Nanobody substitutions against an Atopobium HPr protein

A leucine on one of the target's helices is the landmark of this site, flanked by a methionine and two glycines, with a strand bearing lysine, arginine and isoleucine nearby. The target is an HPr family phosphocarrier from Atopobium, and the binder is a nanobody.

Target sequence: MVSQTVTLSNSHGLHIGPATTFANGLSQFPCTVEVIAQGKRIDAKSALGLMGVGITKGMEIEIICTGDREDEALAHALHLIESFN

Starting binder: QVQLVESGGGLVQAGGSLRLSCAASGFTFSIYAFGWYRQAPGKQRELVAAINSGDIADYADFVKGRFTISRGNAKNTVYLQMNSLSVEDTAVYYCATLVLDPRTGYYRTYWGQGTQVTVSS

Predicted structure:
Amino acid sequence: MVSQTVTLSNSHGLHIGPATTFANGLSQFPCTVEVIAQGKRIDAKSALGLMGVGITKGMEIEIICTGDREDEALAHALHLIESFN
Amino acid sequence: QVQLVESGGGLVQAGGSLRLSCAASGFTFSIYAFGWYRQAPGKQRELVAAINSGDIADYADFVKGRFTISRGNAKNTVYLQMNSLSVEDTAVYYCATLVLDPRTGYYRTYWGQGTQVTVSS
């Protein structure tokens, strides 16, 4: 299991476009990928889930990857978050 | 038990309209977000529209201006109004929600069975 906390800095948070890009990008990995935001633990491979938690600019989120290729999945997730800024 | 049942799919000519419905049961409807996904043959399932518990809607760029998601809390039903349909909108449309399982603290995704939308030219 690997994890990292990151602050979302894009002006609109995870609206449907970024949420879909994030979820689809992480769906290629066999490991479990979860996001903790506002105390809610959510499947990061679900665009609807990412939108439903209400992630906004400046919010700190934790990304947790567990299983096969977990290190690659975490690195990819961080790359996607950077790309939304 | 959480259940989502879609209806309103069918065959429609390009330029036409359809309204999809998603009847929800087995959970507190009003506090959860809902989404409409679609899956065309050979493609990944993709989120088309979402609506949160506060009735704030968002849309994928490829449907913006043509589709409208809404919810009727009194009927425990989510809707997708689809206008100006084209052949590229042909897919199975799925209703989805995330519901908290209080025993585990996990949000689980629940899906309907899907309703086929076919747009002919």

Every structure and effect on binding here is a computed estimate, plausible but never measured.

At the start, binder Y37 and L98 rest against that leucine, target L48. Binder L47, A50 and D58 cover the patch around target I16 and M51, while binder Y106 and Y107 reach target R41 and K40. All substitutions are in the binder, numbered sequentially along its chain rather than by an antibody scheme. Each mutant is made from the best design so far, the baseline, and compared with it.

1. What comes of S to P at position 53, a CDR2 serine with no stable target contact? Prediction: The mutant scores level with the baseline and is not kept. Proline makes no lasting contact either, so the position probably lies outside the interface.

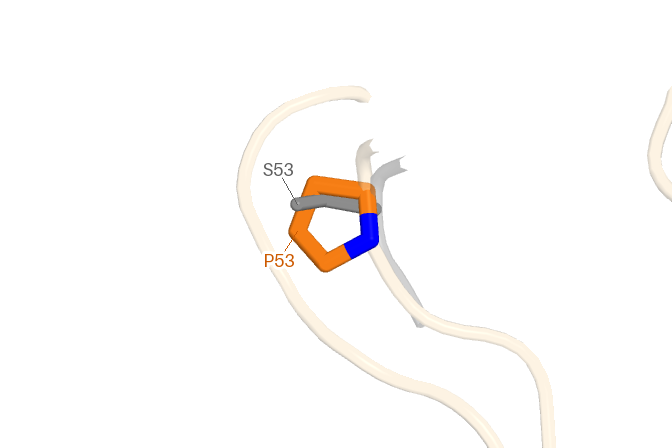
S to P at position 53, with the old side chain gray and the new one orange; target residues, blue in close-ups, are too distant to appear. Here and below, any dashes link polar atoms that lie close in one sampled model; only those that persist from model to model count as bonds in the text.

2. What about D to F at position 58, where the CDR2 aspartate hydrogen-bonds to the backbone of target I16 and lies against I16 and M51? Prediction: Predicted binding is far weaker, and aspartate stays. The binder cannot be placed reliably, perhaps because phenylalanine cannot supply that hydrogen bond.

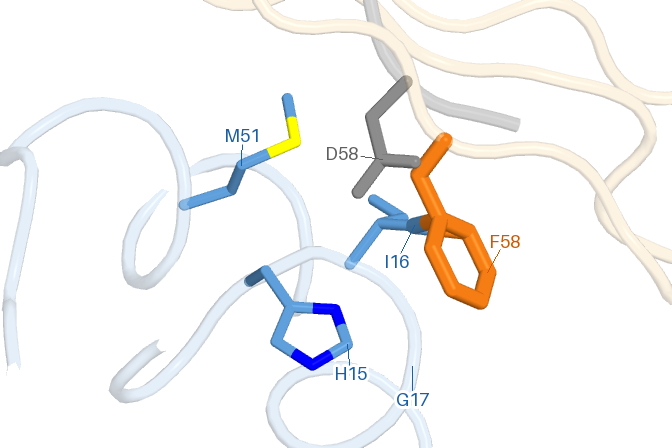
D to F at position 58, with target H15, I16, G17 and M51.

3. How does A to I at position 50 fare with Y to W at position 107? The alanine touches target M51, and the tyrosine target K40. Prediction: The score hardly moves, and neither is kept. Binder I50 adds target L48, while W107 adds target I42 and a backbone hydrogen bond to R41, so extra contacts need not bring a gain.

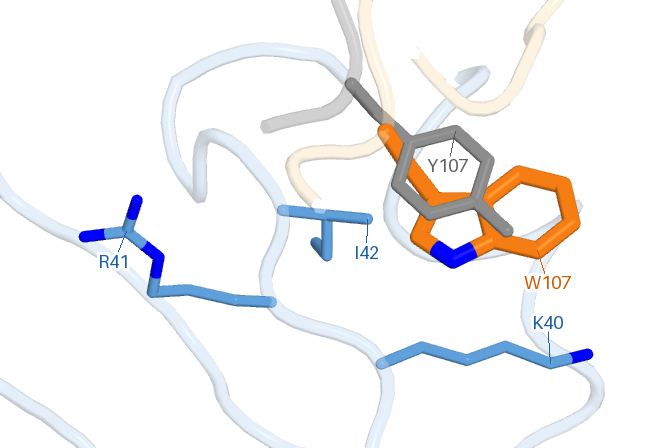
Y to W at position 107, with target K40, R41 and I42.

4. What follows from F to Y at position 34 and G to L at position 35, both CDR1 residues that graze target L48? Prediction: The mutant scores far below the baseline and is dropped. No dependable complex emerges. Leucine may crowd the space that glycine leaves open, though either substitution could be responsible.

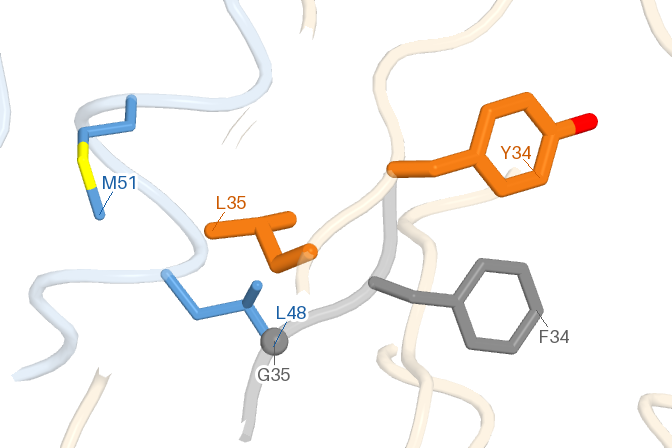
F to Y at position 34 and G to L at position 35, with target L48 and M51.

5. And G to W at position 35 with D to N at position 58? The glycine skims target L48; the aspartate bonds to target I16 and contacts M51. Prediction: The pair is predicted to impair binding greatly and is discarded. The docking becomes uncertain, which could reflect tryptophan's bulk, the loss of aspartate's charge, or both.

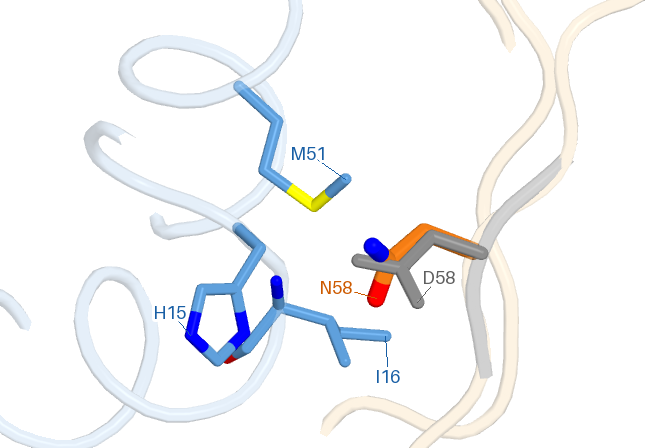
D to N at position 58, overlaid on the baseline's pose, with target H15, I16 and M51.

6. What happens in CDR3 with L to T at position 98 and G to F at position 105? The leucine meets target L48 and G49, while the glycine has no regular partner. Prediction: The modelled interaction gets stronger, making this mutant the baseline. Binder T98 retains target G49, F105 brushes target R41, and Y107 gains a backbone hydrogen bond with that arginine. The loop may sit better along the target strand, but neither substitution can be credited alone.

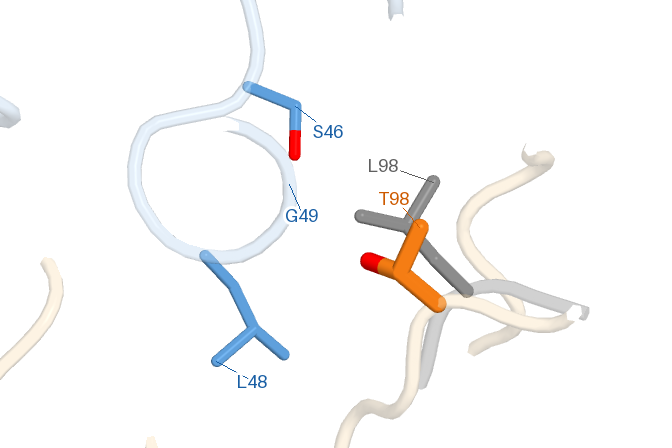
L to T at position 98, with target S46, L48 and G49.

7. What of A to L at position 96 with Y to W at position 107? The alanine just reaches target L48; the tyrosine contacts target K40 and I42 and pairs with the R41 backbone. Prediction: The mutant is far inferior by the score and is set aside. Its placement is unreliable. Tryptophan was tolerated in mutant 3, so crowding of target L48 by the new leucine is the likelier cause.

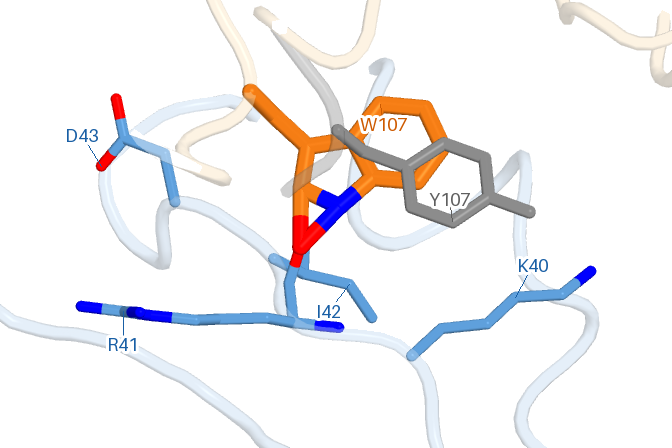
Y to W at position 107, with target K40, R41, I42 and D43.

8. How about G to A at position 35, at the edge of target L48, with Y to V at position 107, which lies along target K40, R41 and I42? Prediction: Predicted binding is weaker, so the baseline stands. Binder A35 now presses on target L48, and V107 keeps the strand contacts. Elsewhere, binder T98 shifts from target G49 to L48, binder L100 reaches target K40, and contacts with target A47 and E34 are lost. The binder may be seated less favorably.

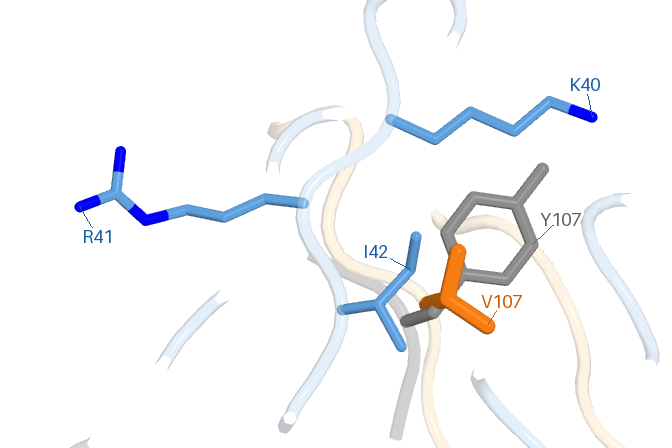
Y to V at position 107, with target K40, R41 and I42.

9. What do Y to L at position 59 and F to E at position 105 do, where the old residues only skim target I16 and R41 respectively? Prediction: The modelled interaction is about the same, and neither is adopted. The new contacts are equally faint, suggesting that these side chains matter little.

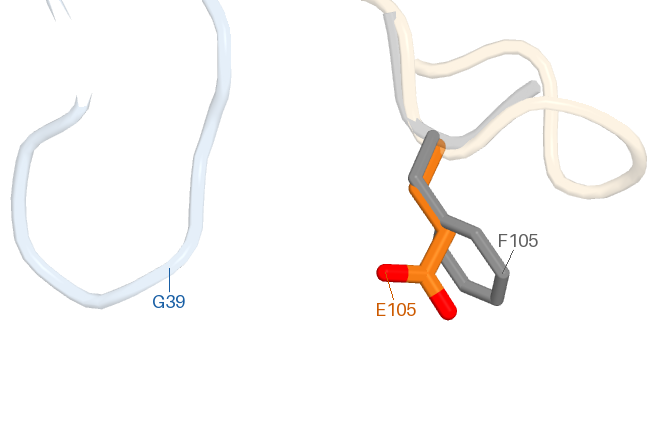
F to E at position 105, with target G39.

10. What results from G to S at position 35, the glycine that grazes target L48? Prediction: The mutant scores far below the baseline, and glycine remains. No trustworthy arrangement is found. Even a small polar group seems ill suited beside the target leucine, and since every mutant replacing this glycine has lost ground, space is probably tight too.

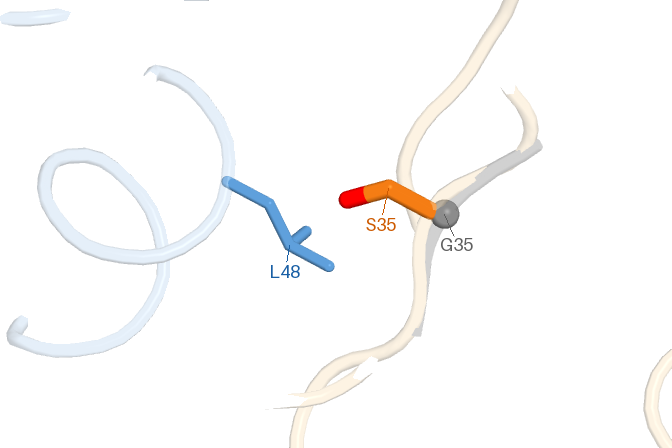
G to S at position 35, overlaid on the baseline's pose, with target L48.

11. What about Y to E at position 107, whose tyrosine rests on target K40 and I42? Prediction: The substitution is predicted to impair binding and is not kept. The backbone bond to target R41 survives and binder T98 gains target L48, but the packing against target K40 and I42 disappears. Nonpolar contact appears more useful here than a negative charge, despite the basic neighbors.

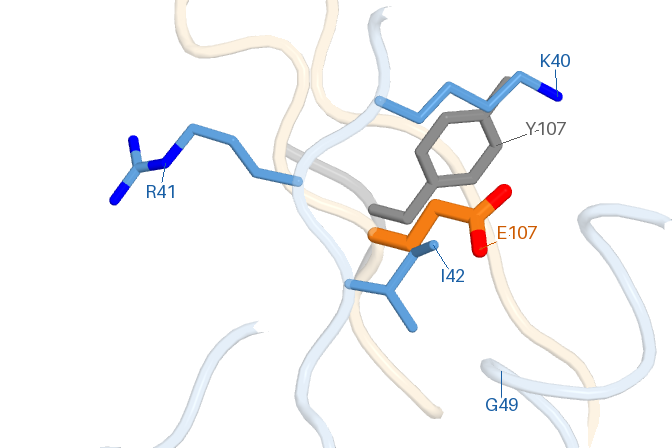
Y to E at position 107, with target K40, R41, I42 and G49.

12. How do F to L at position 34 and Y to F at position 59 fare, given their marginal contacts with target L48 and I16 respectively? Prediction: The mutant roughly ties with the baseline, which stays. Both contacts remain marginal, so these positions probably accept some variety in nonpolar side chains.

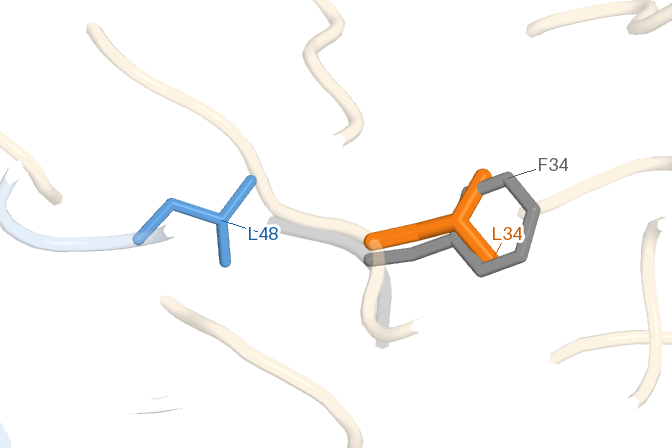
F to L at position 34, with target L48.

13. What comes of A to M at position 33, a CDR1 alanine that only just meets target L48 and G52? Prediction: The mutant scores above the baseline and replaces it. Methionine settles against target L48, M51 and G52. Its long, flexible side chain likely fills nonpolar space that alanine leaves empty.

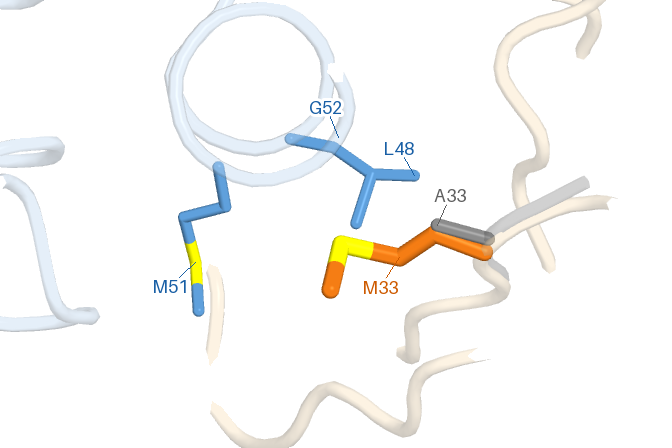
A to M at position 33, with target L48, M51 and G52.

14. What about Y to L at position 107 with T to V at position 109? The tyrosine lies along target K40, R41 and I42, and the threonine hydrogen-bonds to target S46. Prediction: Predicted binding is stronger, and both enter the baseline. Binder L107 keeps target I42 and the R41 backbone bond, exchanging K40 for G52 and V53, while V109 merely brushes target S46 and G49. Binder L100 takes up target K40, and binder L47 and T98 gain target L48, with T98 leaving G49. A closer nonpolar fit may outweigh the lost hydrogen bond, though the two effects cannot be separated.

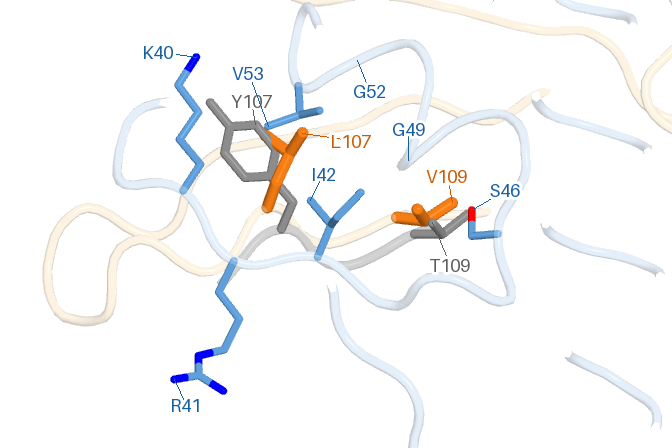
Y to L at position 107 and T to V at position 109, with target K40, R41, I42, S46, G49, G52 and V53.

15. What follows from D to W at position 58 and F to D at position 105? The aspartate bonds to the backbone of target I16, and the phenylalanine's backbone now pairs with target R41. Prediction: The modelled interaction gets weaker, and the pair is dropped. Binder D105 keeps its backbone bond, whereas W58 covers target I16 and M51 without a hydrogen bond. That loss is the likely cause, in keeping with mutant 2.

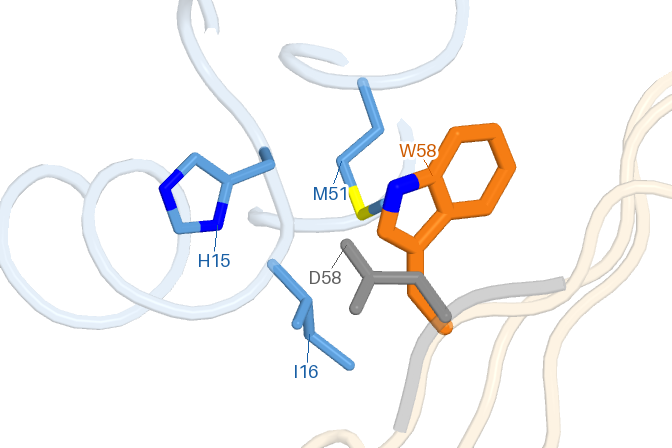
D to W at position 58, with target H15, I16 and M51.

16. And M to K at position 33 with T to I at position 98? The methionine spans target L48, M51 and G52, and the threonine touches L48. Prediction: The mutant is far inferior by the score, so neither is retained. Binder K33 and L107 both lose target G52, although L107 gains target K40 and I98 keeps target L48. Burying a charge on a nonpolar patch is a plausible cost, but isoleucine may contribute.

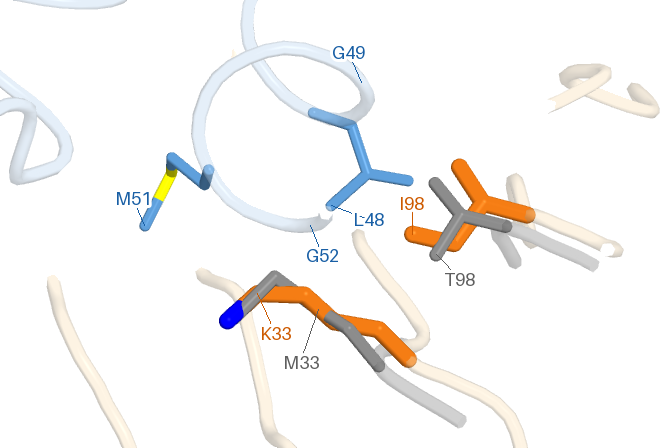
M to K at position 33 and T to I at position 98, with target L48, G49, M51 and G52.

17. What happens with Y to F at position 106, which leans on target R41 and I42? Prediction: Predicted binding is essentially unchanged, and tyrosine stays. Phenylalanine makes the same contacts, so the hydroxyl seems dispensable.

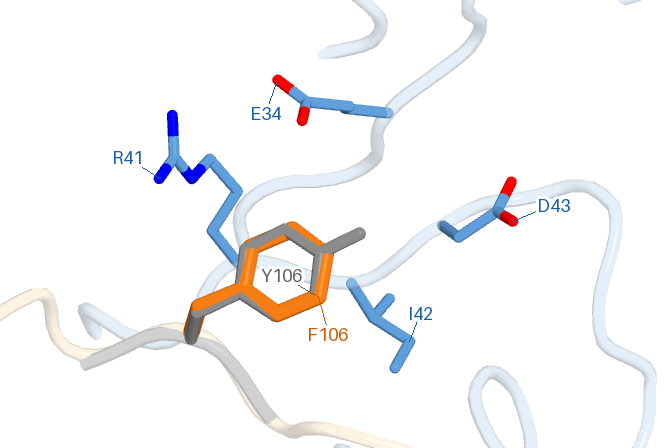
Y to F at position 106, with target E34, R41, I42 and D43.

The best design overall is mutant 14, which scores far above the start and has a confidently predicted interface. It carries A to M at position 33, L to T at position 98, G to F at position 105, Y to L at position 107 and T to V at position 109.

Final binder: QVQLVESGGGLVQAGGSLRLSCAASGFTFSIYMFGWYRQAPGKQRELVAAINSGDIADYADFVKGRFTISRGNAKNTVYLQMNSLSVEDTAVYYCATTVLDPRTFYLRVYWGQGTQVTVSS

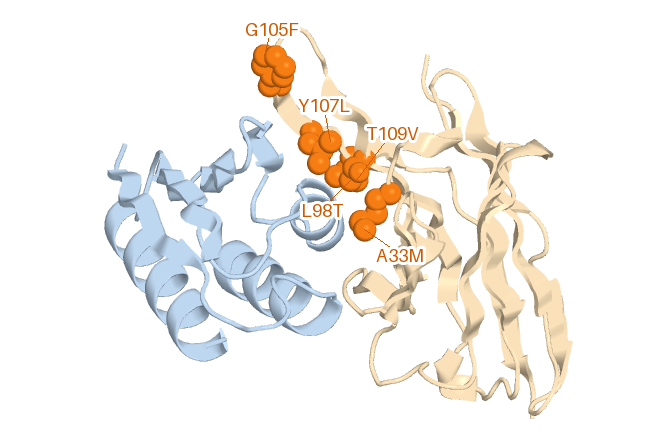
The whole final complex, with the target pale blue, the binder pale orange and side chains that differ from the start as orange spheres.

Against this target, the predictions favor a nonpolar cradle around its L48 and M51, formed by binder M33, Y37, L47 and A50, with T98 alongside. They favor aspartate at binder position 58 for its hydrogen bond to the backbone of target I16. Along the target strand, they favor backbone pairing of binder positions 105 and 107 with R41, an aromatic ring at 106, and nonpolar side chains such as leucine at 100 and 107. They argue against replacing binder G35, putting an aromatic residue at 58 or placing glutamate at 107. Less certainly, since the evidence comes from paired substitutions, they also disfavor bulk at 96 and lysine at 33.